Nanobody design against a DUF2141 domain-containing protein

The target is a DUF2141 domain-containing protein from Bacteria candidate phyla.

Target sequence: MWLGGVLALLSAATAAPEPATARPETPSTIAVHVRGARSSRGELVVVLYGANPDDFLKKGRRLARERVPARTEAVTVRLAAPGPGLYAVAVYHDENGNRKFDRRWFGLPVEGFGVSNNPKVTLRAPSHAEAAFPVGRGLAVVEISLRY

Starting nanobody, numbered sequentially rather than by an antibody scheme: EVQLVESGGGLVQPGGSLRLSCAASGRTSGIYIMAWFRQAPGQEREFVAGIHFRIELDLYADSVRGRFTNSRDNSKNTLYLQMNSLRAEDTAVYYCAADVSYKGVTHVTSDQFEYWGQGTLVTVSS

The two are predicted to dock like this:
Amino acid sequence: MWLGGVLALLSAATAAPEPATARPETPSTIAVHVRGARSSRGELVVVLYGANPDDFLKKGRRLARERVPARTEAVTVRLAAPGPGLYAVAVYHDENGNRKFDRRWFGLPVEGFGVSNNPKVTLRAPSHAEAAFPVGRGLAVVEISLRY
Amino acid sequence: EVQLVESGGGLVQPGGSLRLSCAASGRTSGIYIMAWFRQAPGQEREFVAGIHFRIELDLYADSVRGRFTNSRDNSKNTLYLQMNSLRAEDTAVYYCAADVSYKGVTHVTSDQFEYWGQGTLVTVSS
Repeated sequence: MWLGGVLALLSAATAAPEPATARPETPSTIAVHVRGARSSRGELVVVLYGANPDDFLKKGRRLARERVPARTEAVTVRLAAPGPGLYAVAVYHDENGNRKFDRRWFGLPVEGFGVSNNPKVTLRAPSHAEAAFPVGRGLAVVEISLRY
Repeated sequence: EVQLVESGGGLVQPGGSLRLSCAASGRTSGIYIMAWFRQAPGQEREFVAGIHFRIELDLYADSVRGRFTNSRDNSKNTLYLQMNSLRAEDTAVYYCAADVSYKGVTHVTSDQFEYWGQGTLVTVSS
């Protein structure tokens, strides 16, 4: 019951009257730890998808995307999520810098690819169900290993 | 079972520094994360900083990033928190926490940690 912990808040932190400063809710942050890049060429492209399985790995359906220089050492990339919910993350290593991520993901297989939960690599694309994970309020950390 | 013992709390002026220690003992081989939380009077326990040992990643709450630094002594199973540029709002009881049930995603909320120390008081007087 991954949502049960959120619902089991025992103290009612009632918002006392605040002075002139508002206390906006902090959005959820997902720290994506990417390892296993075979080279430092090009970029790592980190893509956030929401709860709808029909959006997963689809052109134009992402919630967020970050690009960072590729490194053979592990790289951590932060994504802002709109709040608690179900998410999936995909990472693509664009080694040649051609930015053809959307085409390759529609026409699998691709090189240098991974998704959240690191499901077993097969000849078919990972499903949303295999990659989906719950995110609560605040910071979540997810580890993704690239496979070539 | 894991035991955690914090030390290093005290009274300090704004702008000052303190270094907290958390010694872990017992069945420590399964610990994948150790973290600091803090609780001010009337507030919920909040995440401050931590080290994810499996992926070797330092984690910081935005409120302390750039001021606080994690480190560890692997030979002693000890987590340290160097706290610099302290402010009145850093006044709290600081707790060490650890977790052993890694599932590929880590949430840094108090309800996800199995083991807790007794806490050490940090007071920043203004």

All structures and binding effects described here come from computation, not from measurement.

The first variant makes the edit G104S in CDR3, and predicted affinity is much higher. The binder's Gly104 only grazes target Val141, Val142 and Glu143, whereas Ser104 forms a backbone-to-backbone hydrogen bond with Glu143. That target residue also gains a hydrogen bond from binder His52 and close contact with binder Tyr102. Serine is less flexible than glycine and may hold the loop in a shape that pairs with the target's strand. G104S is carried forward.

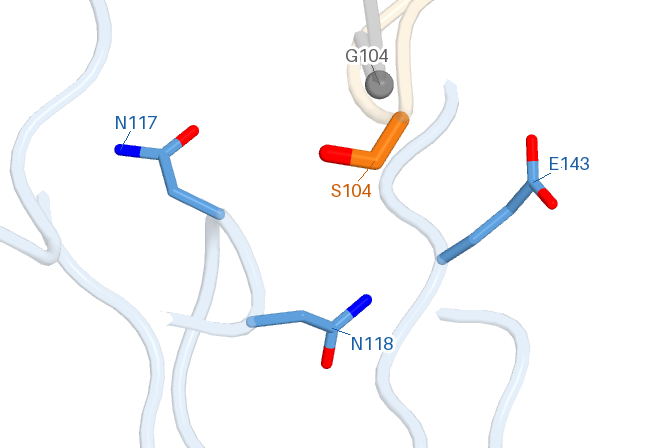
G104S near target Asn117, Asn118 and Glu143, with the old side chain in gray, the new one in orange and target residues in blue. Each close-up shows one of several predicted models, with close polar atoms joined by dashes; the text goes by what most predictions agree on, which may be fewer bonds.

E114D, also in CDR3, gives much lower predicted affinity than the best design so far. Binder Glu114 has no steady contact with the target, yet with the shorter aspartate the complex cannot be modelled reliably. The contacts do not explain this, and Glu114 stays.

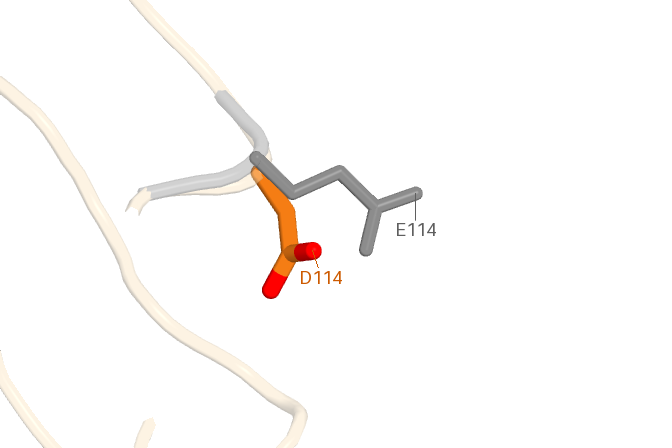
E114D overlaid on the earlier pose, with no target residue near enough to draw.

With D58E and L59A together in CDR2, predicted affinity is far lower. Binder Asp58 only brushes target Arg78, while binder Leu59 rests against target Leu139 and Val141. The variant has no dependable bound position. Alanine would give up much of that hydrophobic contact, but the effects of the two edits cannot be separated. Neither is kept.

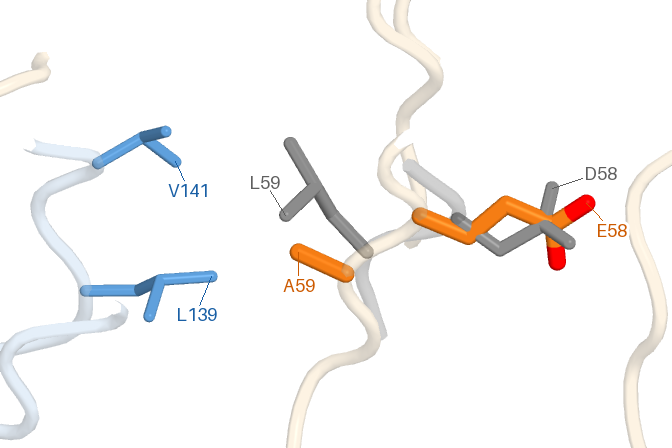
D58E and L59A overlaid on the earlier pose, with target Leu139 and Val141.

The CDR3 edit T106V leaves predicted affinity much lower. Like the binder's Thr106, valine makes a backbone hydrogen bond with target Val141, and it adds nonpolar contact with that residue. However, the hydrogen bond from binder His52 to target Glu143 disappears, which may outweigh the gain. Thr106 is retained.

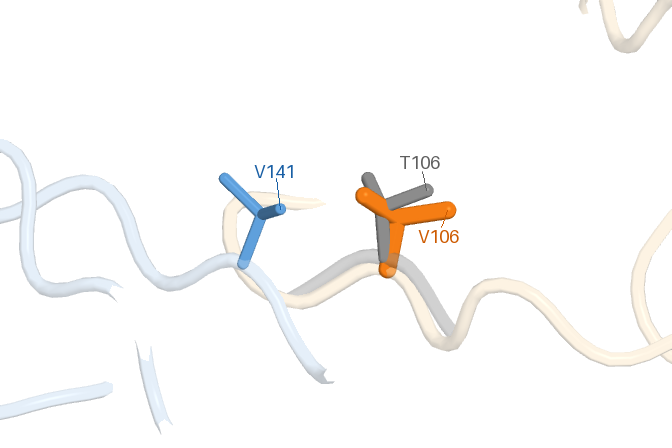
T106V beside target Val141.

For L59Y, predicted affinity is far lower. Tyrosine lies against target Leu139 and Val141 just as the binder's leucine does. Elsewhere, binder His107 gains contact with target Pro134, and binder Leu57 leaves target Thr76. The larger ring may shift the fit, though these changes do not clearly account for so large a drop. Leu59 stays.

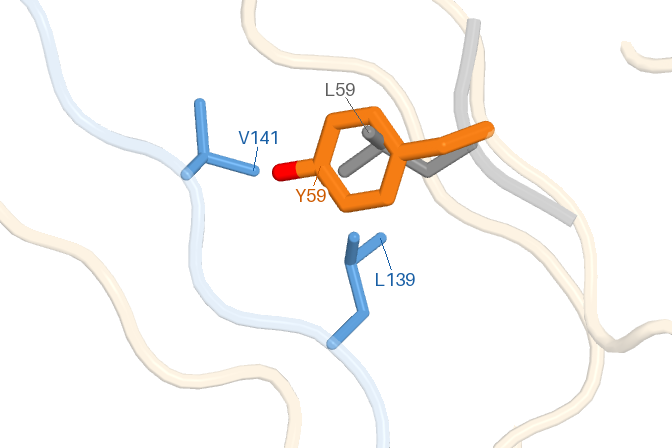
L59Y with target Leu139 and Val141.

I55P in CDR2 makes predicted affinity much lower. Binder Ile55 sits against target His33 and Glu143, and with proline the binding arrangement becomes uncertain. Proline has less reach and constrains the backbone, so it could both remove that contact and bend the loop. The edit is dropped.

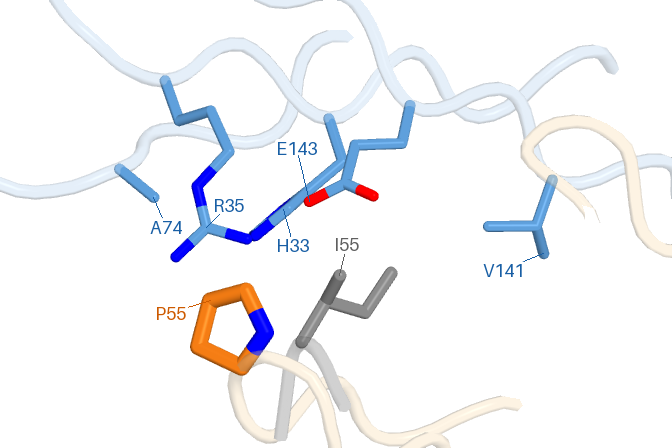
I55P among target His33, Arg35, Ala74, Val141 and Glu143.

Combining L59H with S104F yields far lower predicted affinity. Beforehand, binder Leu59 covers target Leu139 and Val141, and binder Ser104 bonds to the backbone of target Glu143. Afterward, the nanobody cannot be placed with confidence. A polar histidine may suit the hydrophobic patch poorly, or phenylalanine may crowd the strand pairing. Both edits are discarded.

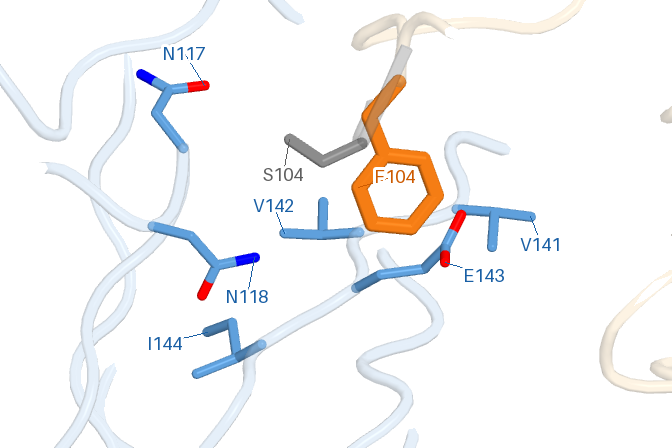
S104F overlaid on the earlier pose, near target Asn117, Asn118 and Val141 through Ile144.

Predicted affinity with L57I, in CDR2, is much lower. The binder's leucine and its isoleucine replacement both touch target Thr76, so the contacts offer no explanation. Isoleucine branches closer to the backbone, which may fit this spot less well. Leu57 remains.

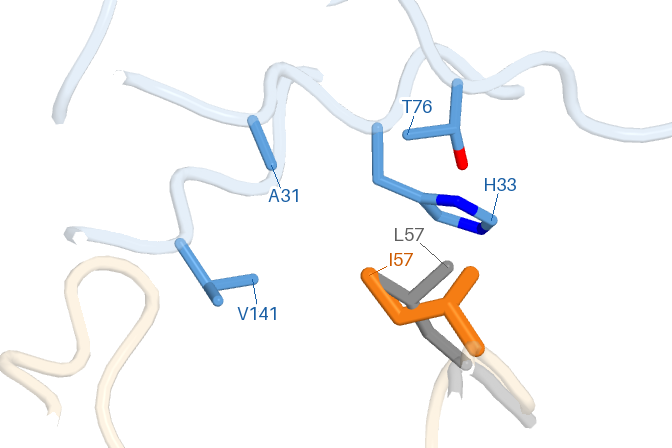
L57I with target Ala31, His33, Thr76 and Val141.

L57A also gives far lower predicted affinity. Where binder Leu57 meets target Thr76, alanine offers only a methyl group, and no reliable complex emerges. Together with the isoleucine result, this suggests that both size and shape matter here. Alanine is not adopted.

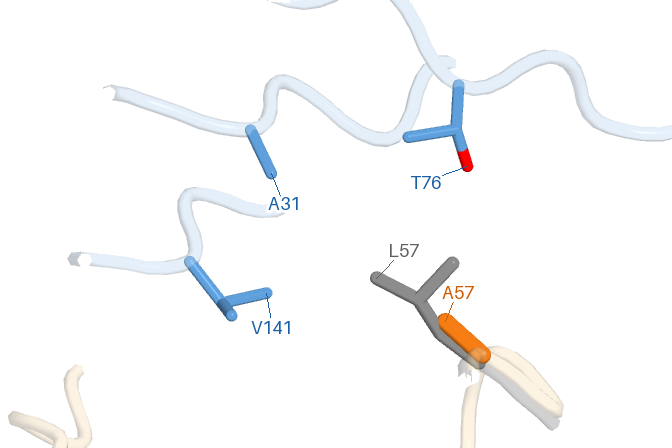
L57A overlaid on the earlier pose, with target Ala31, Thr76 and Val141.

When L57N is paired with T106E, predicted affinity is much lower. The binder's Leu57 touches target Thr76 and its Thr106 bonds to the backbone of target Val141, but the variant's position on the target is unresolved. One edit makes a hydrophobic side chain polar and the other puts a charge beside a valine, so either could be responsible. Neither goes forward.

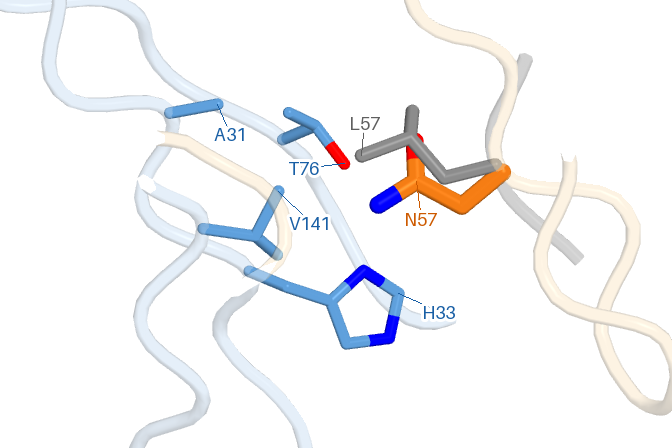
L57N overlaid on the earlier pose, with target Ala31, His33, Thr76 and Val141.

I55S results in far lower predicted affinity. Binder Ile55 leans on target His33 and Glu143, while the serine variant finds no trustworthy binding mode. A small polar side chain probably cannot fill the space that isoleucine occupies. Ile55 is kept.

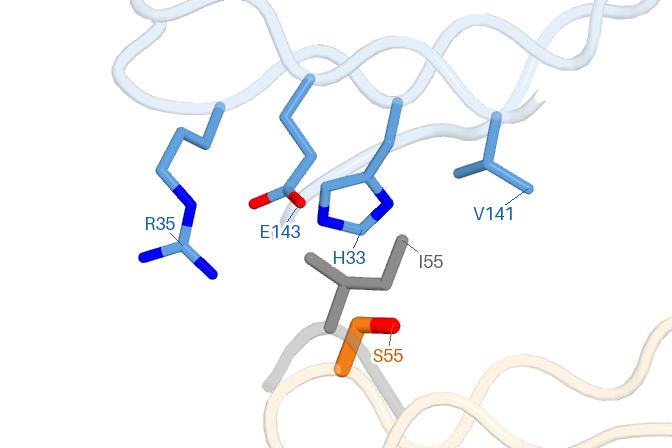
I55S overlaid on the earlier pose, with target His33, Arg35, Val141 and Glu143.

With F53G in CDR2 and H107N in CDR3, predicted affinity is higher. Binder position 53 makes no steady target contact as either phenylalanine or glycine. Binder His107 hydrogen-bonds to the backbone of target Pro134, and Asn107 keeps that bond while also bonding to the Gly136 backbone and lying against Val135. Binder His52 gains contact with target Val141 as well. The compact amide seems well suited to this exposed target backbone, but glycine may help by letting CDR2 adjust, so neither edit can take the credit alone. Both are carried forward.

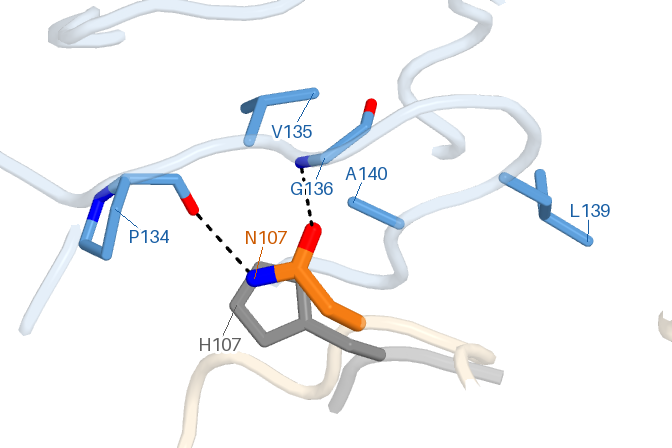
H107N with target Pro134, Val135, Gly136, Leu139 and Ala140.

Against this new best design so far, I55D has lower predicted affinity. The binder's isoleucine lies against target His33 and Glu143. Aspartate instead forms a salt bridge with target Arg35 and touches Ala74, but brings its negative charge close to Glu143. Binder His52 and Leu57 pick up contacts with target His33, while binder Arg54 loses its salt bridge to Glu143 and Leu57 leaves target Thr76. Repulsion and the lost isoleucine contact plausibly cost more than the new salt bridge returns. Ile55 stays.

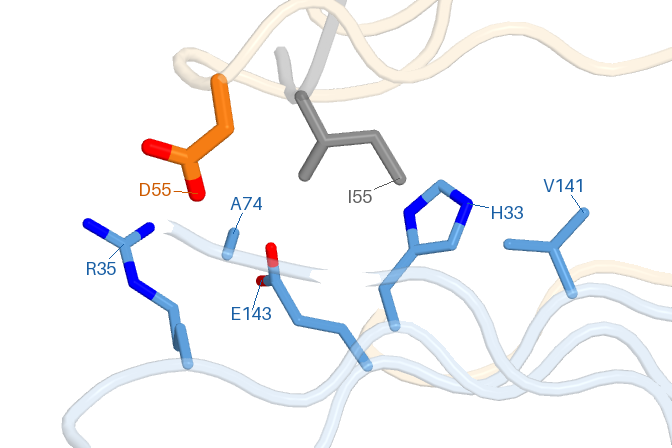
I55D among target His33, Arg35, Ala74, Val141 and Glu143.

L57F makes predicted affinity much lower. Phenylalanine still reaches target Thr76, as the binder's leucine does, but binder His52 loses contact with target Val141. The ring may be too bulky for CDR2 to settle as before, consistent with a position sensitive to shape. The edit is set aside.

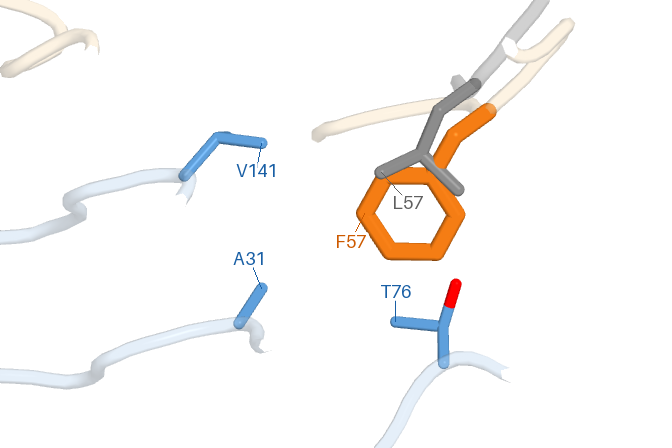
L57F with target Ala31, Thr76 and Val141.

For V108M in CDR3, predicted affinity is higher. Like the binder's valine, methionine forms a backbone hydrogen bond with target Leu139 and nestles against its side chain. The only contact change is that binder Leu57 leaves target Thr76, which does not explain the gain. The longer, more flexible methionine may fit Leu139 more closely. V108M is carried forward.

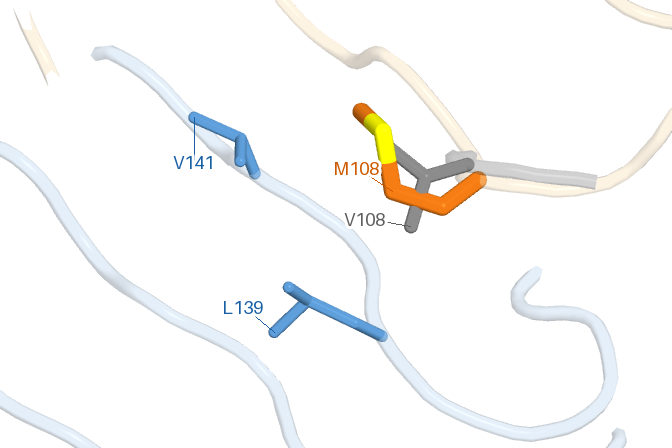
V108M with target Leu139 and Val141.

T106I leaves predicted affinity about the same. Isoleucine preserves the backbone hydrogen bond between binder position 106 and target Val141. The threonine hydroxyl therefore seems dispensable in this design, and its removal is a doubtful explanation for the earlier valine result. Thr106 is retained.

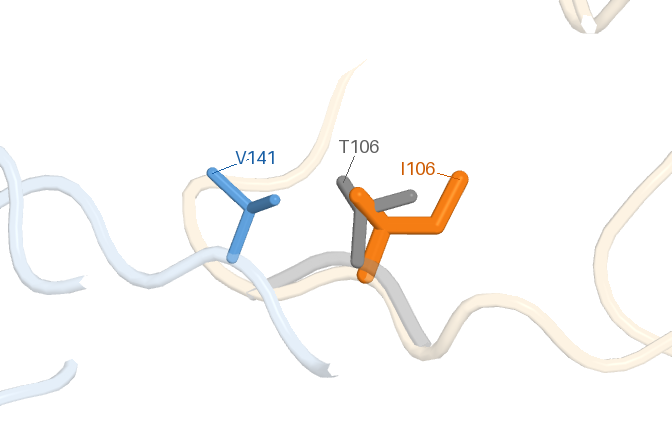
T106I beside target Val141.

The best design overall carries F53G, G104S, H107N and V108M. Its predicted affinity is far higher than that of the starting nanobody, and its interface is modelled with confidence.

Final sequence: EVQLVESGGGLVQPGGSLRLSCAASGRTSGIYIMAWFRQAPGQEREFVAGIHGRIELDLYADSVRGRFTNSRDNSKNTLYLQMNSLRAEDTAVYYCAADVSYKSVTNMTSDQFEYWGQGTLVTVSS

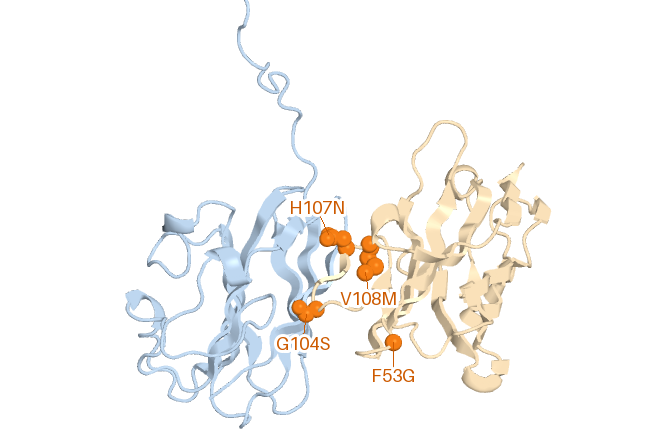
The whole final complex, with the target in pale blue, the binder in pale orange and side chains that differ from the start as orange spheres.

The predictions favor a binder whose CDR3 runs along the target's strand, with binder Ser104, Thr106 and Met108 bonding to the backbones of target Glu143, Val141 and Leu139. They prefer serine to glycine at 104 and methionine to valine at 108, and accept threonine or isoleucine at 106. Hydrophobic binder Val105 covers target Phe133 and Val142. The small polar Asn107, tested only alongside Gly53, meets the target backbone at Pro134 and Gly136. Target Glu143 is a polar hub, taking hydrogen bonds from binder His52 and Tyr102 and a salt bridge from binder Arg54.

In CDR2, the predictions favor medium-sized aliphatic side chains: Ile55 against target His33 and Glu143, Leu59 against target Leu139 and Val141, and leucine at 57, although its contact with target Thr76 is absent from the final model. They argue against proline, serine or a negative charge at binder position 55, smaller, beta-branched or aromatic replacements at 57, and tyrosine at 59. They also call for care with conservative-looking edits, since T106V and E114D each give much lower predicted affinity.